User: The target is HupF, a hydrogenase assembly protein from Desulfobulbaceae. Its sequence, possibly one domain of the full protein: MCLAIPLQVRDLKYEEEGAEPSVAVVAGAGISKEIRLDMVDRLPEPGEYVIVHAGFAIHTLSAEEAEQNLGLLRAMAESLAKAGQLPEILPE
The starting binder, a nanobody: EVQLVESGGGLVQPGGSLRLSCAASDYTSSIQRWGWYRQAPGKGREFVAAIRIGGSTGYADSVKGRFTISRDNSKNTVYLQMNSLRAEDTAVYYCAALVLGEYPEKYWGQGTQVTVSS

This is the structural model for those sequences.
Amino acid sequence: MCLAIPLQVRDLKYEEEGAEPSVAVVAGAGISKEIRLDMVDRLPEPGEYVIVHAGFAIHTLSAEEAEQNLGLLRAMAESLAKAGQLPEILPE
Amino acid sequence: EVQLVESGGGLVQPGGSLRLSCAASDYTSSIQRWGWYRQAPGKGREFVAAIRIGGSTGYADSVKGRFTISRDNSKNTVYLQMNSLRAEDTAVYYCAALVLGEYPEKYWGQGTQVTVSS
């Protein structure tokens, strides 16, 4: 199963004064990077999240939508951890 | 390849209105963002308005409240309704389309002249 992990928008950058933002600074999963906003379905605000493909944001999630997605990923990870609570190196 | 054709420009008095249209020739491409830009003589090209595939819009501060961008997906066409026109709106207006294929590509129309003069 391959799930897209939303990255949180921390800041917006503009190439042209009085115009739309063109770049978002995003963070998550231990990384921080700049992502192009040219292709996104709607522009995010700081605090919202984006799904990224090939260096471009393609979809914006509200914080609530992203929390639902992250909550699902966390529940799956917790379920896997609980199922594998045996030592990582099993003694014989 | 996408070709863009603008229409609707012309001469109008201050306070008047015009509606620009831009139609794309290629229905097989997914246009992610339509934009309108303008260029007055001796100046650089400036952003005017954009509409994205999800429907959200953006405007330059100089046109907010006076201009409205809209689209008709069935006609593969974007519009710019320009109200309360001023002399400083005089420019060649260009339509732009940002298309997602294997990589992002941007296409420009040939431009349509808008002249606001008393």
């Amino acid at each position: 199963m391959c799930l897209a992990i939303p990255l949180q928008v921390r800041d917006l950058k503009y190439e042209e004064e009085g115009a739309e933002p063109s770049v978002a600074v995003v963070a998550g999963a231990g990384i921080s990077k700049e992502i192009r906003l040219d292709m996104v379905d709607r522009l995010p605000e700081p605090g919202e999240y984006v799904i990224v493909h090939a260096g471009f944001a393609i979809h914006t999630l509200s914080a609530e939508e992203a929390e639902q997605n992250l909550g699902l990923l966390r529940a799956m990870a917790e379920s896997l951890a609980k199922a594998g609570q045996l030592p990582e190196i099993l003694p014989e | 390849e996408v070709q863009l054709v603008e229409s609707g420009g012309g001469l109008v008095q201050p306070g008047g209105s015009l509606r620009l249209s831009c139609a794309a020739s290629d229905y097989t491409s997914s246009i992610q963002r339509w934009g309108w830009y303008r260029q007055a003589p001796g100046k650089g090209r400036e952003f005017v308005a954009a509409i994205r595939i999800g429907g959200s819009t953006g405007y330059a501060d100089s046109v907010k409240g006076r201009f409205t961008i809209s689209r008709d997906n069935s006609k593969n066409t974007v519009y710019l309704q320009m109200n309360s026109l001023r002399a400083e709106d005089t420019a060649v207006y260009y339509c732009a389309a940002l298309v997602l294929g294997e990589y992002p590509e941007k296409y420009w129309g040939q431009g349509t002249q808008v002249t606001v003069s008393s």
All structures and binding effects discussed here are computed estimates, and no experiment has tested them. Trial 1 introduces R33T and S56D together. Does the pair reduce predicted binding to the target?

Expert: Yes, predicted binding falls. Counting each chain sequentially, binder R33 sits in CDR1 and forms a salt bridge with target E20, while S56 in CDR2 packs against target R42. The double mutant gives no reliable modelled pose, so its new contacts can't be read. One plausible cost is that threonine has no charge to offer E20, though the trial doesn't separate the two mutations. The starting design remains the incumbent.

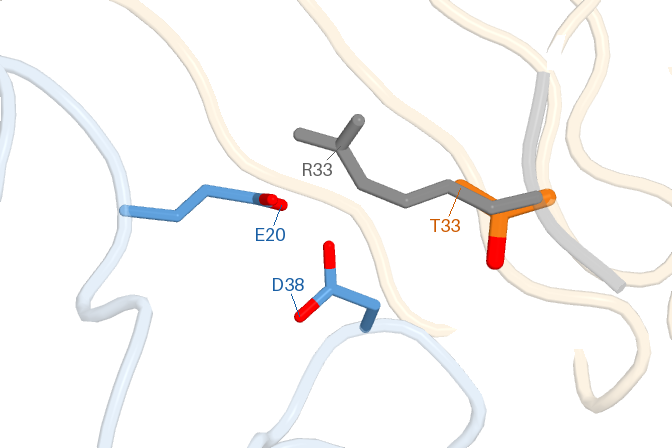
R33T in close-up, laid onto the earlier design's pose, with the old side chain gray, the new one orange and target residues E20 and D38 blue. Throughout, dashed lines are the polar contacts of just the one model drawn; the discussion ignores those that don't recur across predictions.

User: Trial 2 combines G55R, G58D and L98S. Do these mutations improve predicted binding, or are they a liability?

Expert: They're a liability, by the prediction. In CDR2, G55 only grazes target D41 and G58 only grazes E20. In CDR3, L98 does more, packing on D38 and M39. The variant has no dependable pose, so the cause stays uncertain. Serine is smaller and more polar than leucine, which probably suits M39 less, and G58D brings a negative charge near the negative E20. The incumbent stays.

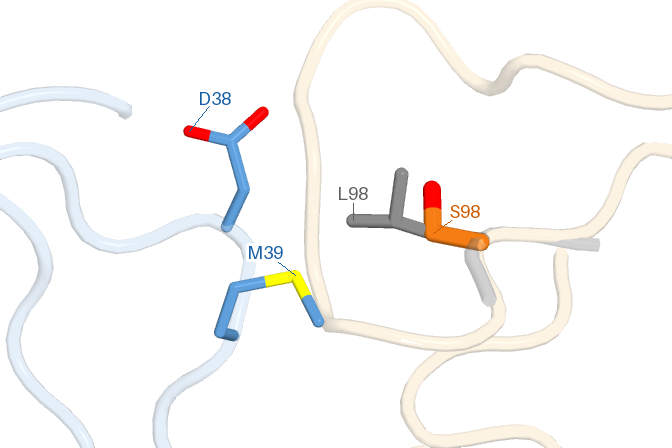
L98S in close-up, laid onto the earlier design's pose, with target residues D38 and M39.

User: Trial 3 makes G54T and S56Q, both in CDR2. Do they raise predicted binding?

Expert: They do. G54 starts with a backbone-to-backbone hydrogen bond to target D41. T54 instead uses its side chain to hydrogen-bond the D41 backbone, and it also packs on that residue. S56 touches only R42, whereas Q56 packs on both R42 and L43 and its side chain hydrogen-bonds the L43 backbone. Longer polar side chains probably help here by adding contact while still hydrogen-bonding. The two mutations arrive together, so the gain is shared. Both carry forward in the new incumbent.

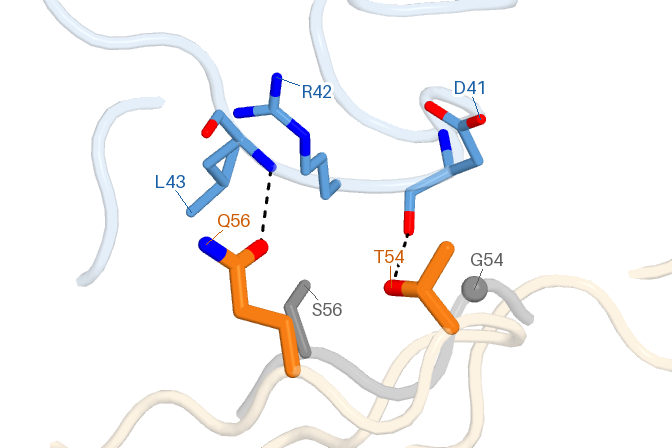
G54T and S56Q in close-up, with target residues D41, R42 and L43.

User: Trial 4 makes L98F and L100F in CDR3. Would this variant be expected to bind the target less well than the incumbent?

Expert: No, it's predicted to bind better. F98 packs on target D38 and M39, just as L98 does. The larger change is at position 100: L100 packs on M39, while F100 packs on H53 and I58. Elsewhere, R33 gains packing on D38, and R52 loses a side-chain hydrogen bond to the D38 backbone. Larger aromatic side chains probably cover this mostly nonpolar patch more fully, though the trial can't say which phenylalanine matters more. Both are kept, and this is the incumbent now.

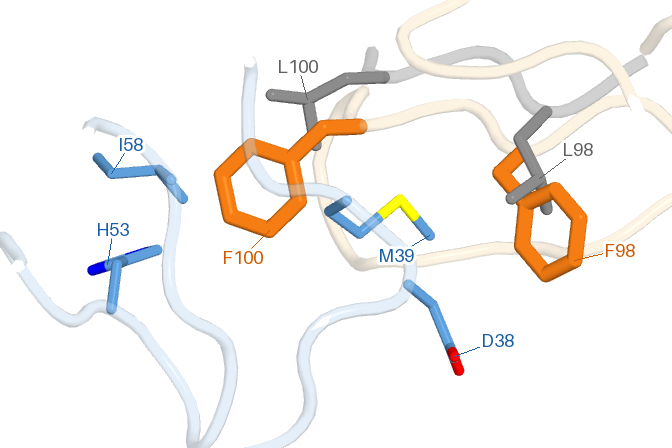
L98F and L100F in close-up, with target residues D38, M39, H53 and I58.

User: Suppose Q32I, I53G and Q56W are introduced into the binder, as in trial 5. What would happen to its binding?

Expert: It would probably weaken a great deal. Three working contacts are altered at once: Q32 in CDR1 packs on target M39, I53 in CDR2 packs on D41, and Q56 packs on R42 and L43 while hydrogen-bonding the L43 backbone. The model finds no trustworthy pose for the variant. Glycine at 53 has no side chain to pack with, and tryptophan at 56 can't easily replace glutamine's polar role, but the blame can't be divided. None of the three is kept.

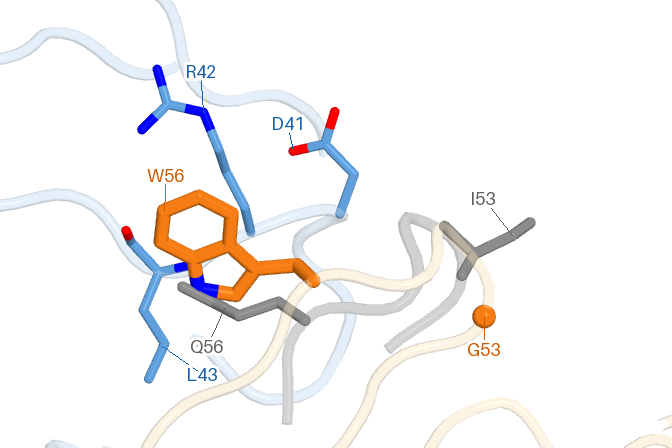
I53G and Q56W in close-up, with target residues D41, R42 and L43.

User: Trial 6 alters the incumbent with G58S in CDR2 and P104A in CDR3. What is the net effect on predicted binding?

Expert: A net loss. That isn't obvious from the mutated positions: S58 gains a hydrogen bond to target E20 and packs on it, and A104 keeps P104's packing on M39 and F56. The losses lie elsewhere. R33 no longer packs on D38, and framework F47 loses the hydrogen bond its backbone makes to E16. Those losses may outweigh the local gain. The incumbent is unchanged.

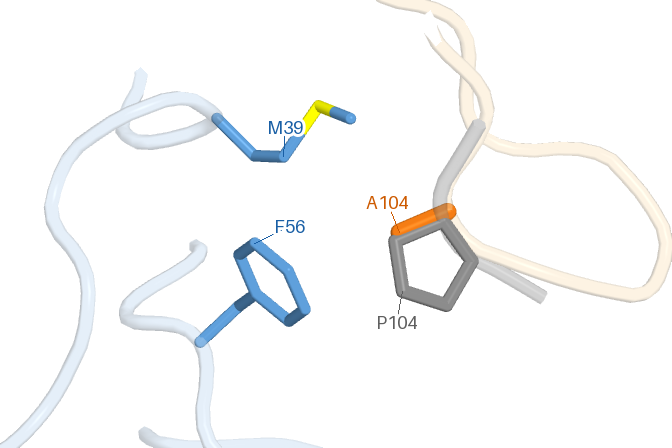
P104A in close-up, with target residues M39 and F56.

User: Trial 7 combines A50T in CDR2 with F98W and E105V in CDR3. Do they reduce predicted binding?

Expert: Yes, by a large margin. T50 only grazes target E20, as A50 does. W98 holds M39 but loses D38, and V105 gives up E105's faint touch on M39. T54 gains packing on R42, but R33's packing on D38 and the F47 backbone hydrogen bond to E16 both disappear. Tryptophan's extra bulk may fit poorly at 98, though three mutations are mixed here. The incumbent holds its place.

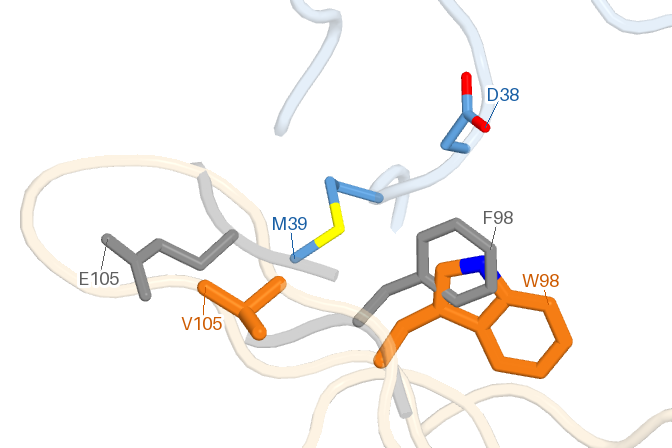
F98W and E105V in close-up, with target residues D38 and M39.

User: Trial 8 makes Q32R in CDR1 and G58S in CDR2. Do they improve predicted binding, or are they a liability?

Expert: Neither; the prediction is neutral. R32 keeps Q32's packing on target M39 and adds side-chain hydrogen bonds to the backbones of M39 and I58. S58 again hydrogen-bonds and packs on E20. Against that, framework D61 loses both its backbone-to-backbone hydrogen bond with G18 and its packing there. The gains and losses may roughly cancel. With no predicted advantage, the pair isn't adopted.

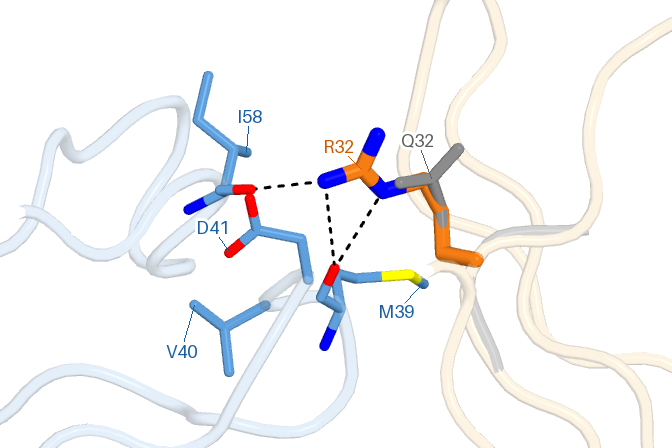
Q32R in close-up, with target residues M39, V40, D41 and I58.

User: Trial 9 makes R52M in CDR2 and E105L in CDR3. Do they raise predicted binding?

Expert: They don't; they lower it severely. R52 is among the busiest binder residues. It forms a salt bridge with target E20, its side chain hydrogen-bonds the backbones of L37 and V40, and it packs on D41, R42 and L43. E105 merely grazes M39. No reliable pose emerges for the variant. Methionine can pack but carries no charge, so losing R52's polar contacts is a likely cause, although E105L isn't tested apart. The incumbent stands.

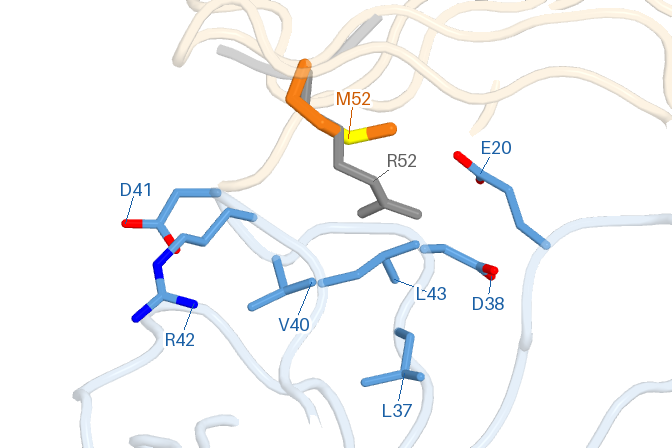
R52M in close-up, laid onto the earlier design's pose, with target residues E20, L37, D38, V40, D41, R42 and L43.

User: Trial 10 returns to R33T, now paired with F98I. Would this variant be expected to bind less well than the incumbent?

Expert: Yes, far less well. T33 loses the salt bridge with target E20 and the packing on D38. It packs on M39 instead, and its side chain hydrogen-bonds the M39 backbone. I98 packs on M39 and I58 but leaves D38. The whole modelled pose shifts: Y37 picks up contacts with D38, M39 and F56, while Q32 loses M39 and F47 loses its backbone hydrogen bond to E16. The new contacts apparently don't repay the lost charge pairing. Neither mutation is kept.

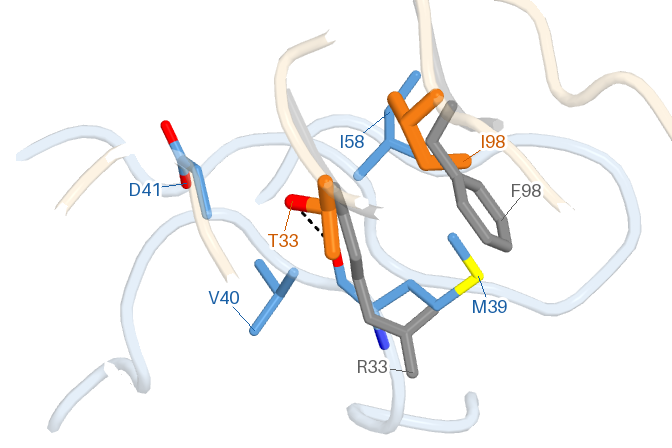
R33T and F98I in close-up, with the old binder laid onto the new pose and target residues M39, V40, D41 and I58.

User: Suppose A50F and Y59F, both in CDR2, are introduced, as in trial 11. What would happen to binding?

Expert: It would probably weaken sharply. F50 turns A50's slight touch on target E20 into packing on E20 and L43, and F59 grazes G18 much as Y59 does. Yet R33 loses its packing on D38, and F47 loses its backbone hydrogen bond to E16. A bulky nonpolar ring beside charged E20 may disturb the surrounding fit, so more contact at one position needn't mean better binding. The incumbent remains.

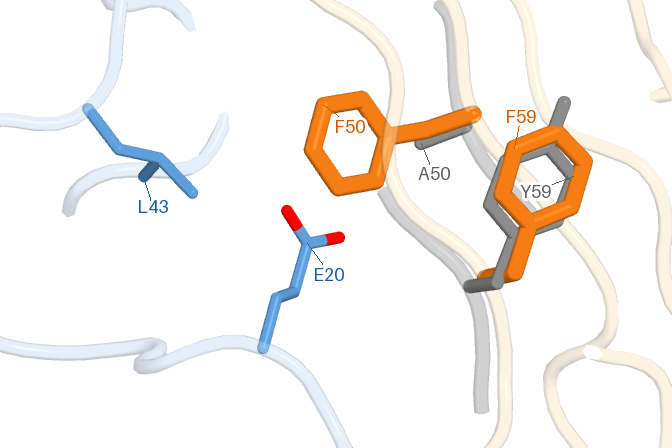
A50F and Y59F in close-up, with target residues E20 and L43.

User: Trial 12 alters the incumbent to give R52K and I53R in CDR2. What is the net effect on predicted binding?

Expert: A large net loss. Lysine keeps R52's positive charge, and an arginine at 53 sits near negative target D41, so charge alone doesn't explain the result. The variant has no confident placement, leaving its contacts unknown. Lysine may not reproduce all of R52's hydrogen bonds and packing, but I53R could be equally responsible. Both are dropped.

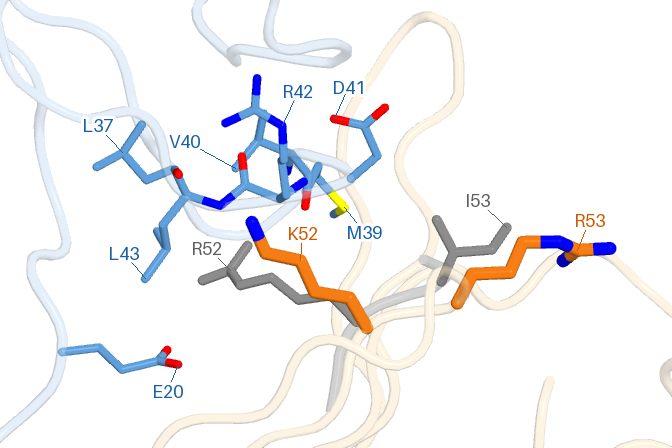
R52K and I53R in close-up, laid onto the earlier design's pose, with target residues E20, L37, M39, V40, D41, R42 and L43.

User: Trial 13 makes G58P in CDR2 and F98Y in CDR3. Do they reduce predicted binding?

Expert: Yes, by a lot. G58 only grazes target E20, while F98 packs on D38 and M39. Again the model settles on no reliable pose. Proline is rigid and may strain the loop, and tyrosine adds a polar group beside M39, but the trial can't tell these apart. The incumbent is unchanged.

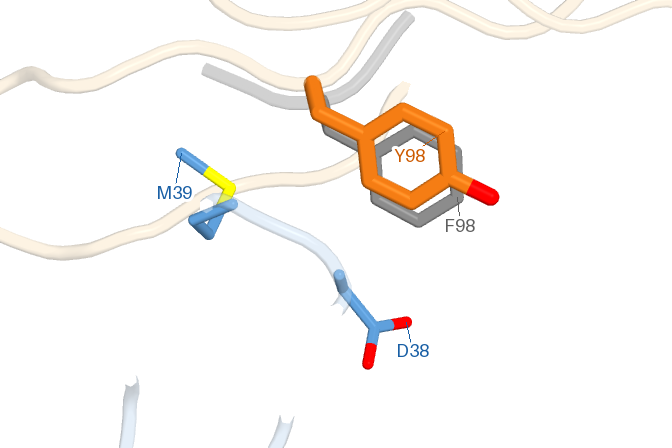
F98Y in close-up, with target residues D38 and M39.

User: Trial 14 combines Q32R, G58S and P104A. Do they improve predicted binding, or are they a liability?

Expert: They improve it. R32 packs on target M39 and its side chain hydrogen-bonds the backbones of M39 and I58. S58 hydrogen-bonds and packs on E20. A104 keeps F56 but gives up M39. The earlier trials help here: G58S with P104A is predicted to be worse than this same incumbent, so adding Q32R turns that loss into a gain. Likewise, adding P104A to the neutral Q32R and G58S pair helps. The contacts don't show why the combination works so well. All three mutations join the new incumbent.

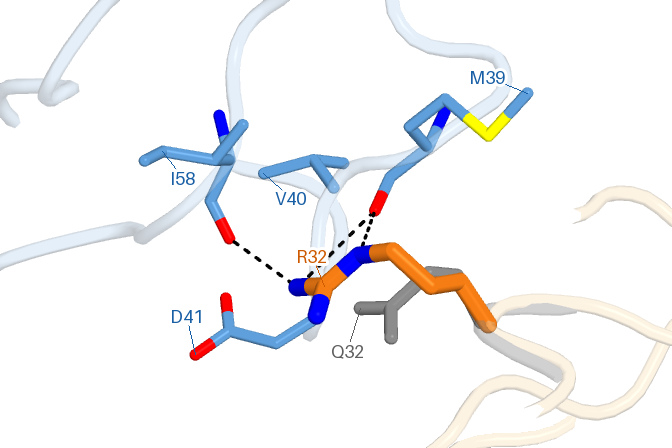
Q32R in close-up, with target residues M39, V40, D41 and I58.

User: Trial 15 makes I53K in CDR2 and F98Y in CDR3. Do they raise predicted binding?

Expert: They don't; they lower it. The contacts barely show why. K53 still packs on target D41, Y98 still packs on D38 and M39, and T54 even gains a backbone-to-backbone hydrogen bond with D41. Tyrosine's added polarity near M39 may carry a cost, but that is only a guess. The incumbent stays.

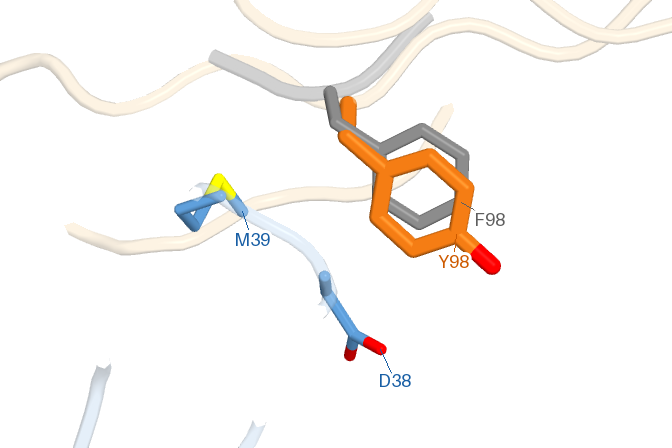
F98Y in close-up, with target residues D38 and M39.

User: Trial 16 makes R32L in CDR1 and F100M in CDR3. Would this variant be expected to bind less well than the incumbent?

Expert: Yes, much less well. L32 still packs on target M39 but loses R32's hydrogen bonds to the M39 and I58 backbones. F100 packs on M39, H53 and I58, whereas M100 only brushes M39, H53, F56 and I58. The pose shifts too, and the backbone hydrogen bonds from F47 to E16 and between D61 and G18 are lost. Losing both arginine's polar reach and phenylalanine's aromatic bulk fits the drop, with the shares unknown. Neither mutation is kept.

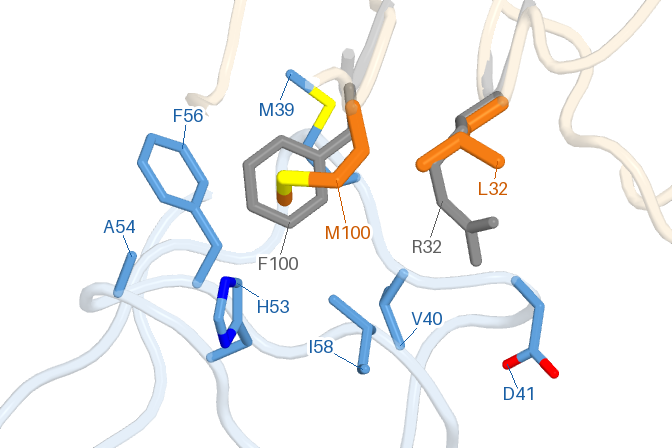
R32L and F100M in close-up, with target residues M39, V40, D41, H53, A54, F56 and I58.

User: Suppose R33K in CDR1 and Y59H in CDR2 are introduced, as in trial 17. What would happen to binding?

Expert: It would likely improve. K33 keeps both the salt bridge with target E20 and the packing on D38, so the positive charge is preserved. H59 grazes G18 just as Y59 does. The only added contact is R52 packing on R42, which hardly accounts for the gain, and the two mutations aren't separated. Both are carried forward.

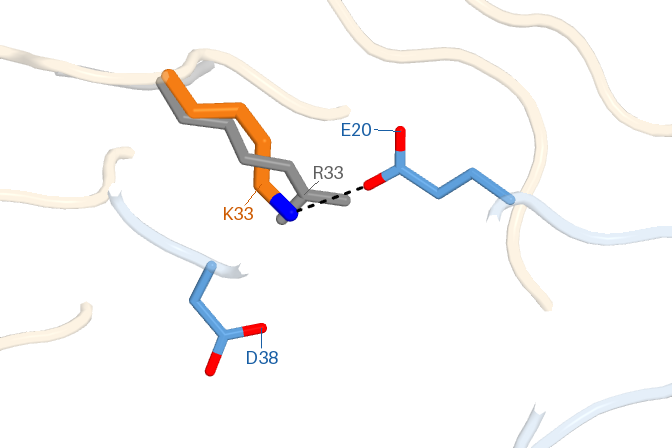
R33K in close-up, with target residues E20 and D38.

User: Which design is best overall, and how does it differ from the start?

Expert: The trial 17 variant is the best, with predicted binding far better than the starting design's. It carries Q32R, R33K, G54T, S56Q, G58S, Y59H, L98F, L100F and P104A. Its sequence: EVQLVESGGGLVQPGGSLRLSCAASDYTSSIRKWGWYRQAPGKGREFVAAIRITGQTSHADSVKGRFTISRDNSKNTVYLQMNSLRAEDTAVYYCAAFVFGEYAEKYWGQGTQVTVSS

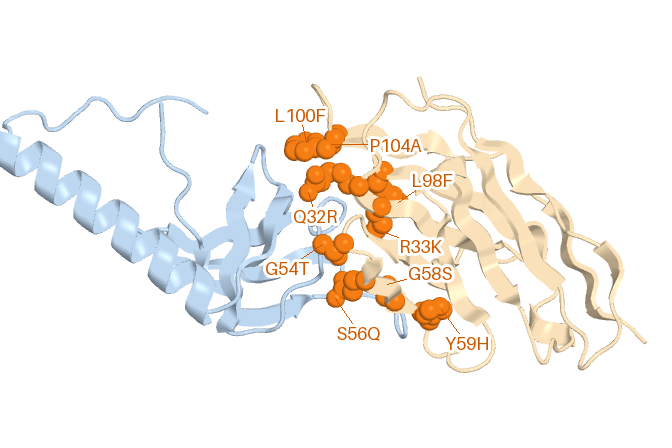
The whole final complex, with the target pale blue, the binder pale orange and the side chains that differ from the start shown as orange spheres.

User: What does this target want from a binder?

Expert: The predictions favor positive charge facing E20. Position 33 does well as arginine or lysine, and both trials with threonine there lose. Keep R52, which also reaches the L37 and V40 backbones; methionine and even lysine appear in variants that fall far behind, though each has a partner mutation.

Around D41 to L43, they favor T54 and Q56, which combine packing with side-chain hydrogen bonds to the target's backbone. Aspartate and tryptophan at 56 appear only in losing combinations. I53 is best left alone, since glycine, arginine and lysine all come with losses.

Against M39, H53, F56 and I58, they favor aromatic bulk in CDR3: phenylalanine at 98 and 100. Serine, tryptophan, isoleucine and tyrosine at 98 all sit in weaker variants, as does methionine at 100. R32 adds hydrogen bonds to the M39 and I58 backbones, and its benefit is clearest alongside S58 and A104.

Avoid bulk at A50, and be wary of aspartate or proline at 58. Most of these lessons come from mutations made together, so they're leads to test singly. Finally, judge the whole interface: several variants keep or gain contacts where they are mutated and are still predicted to bind worse.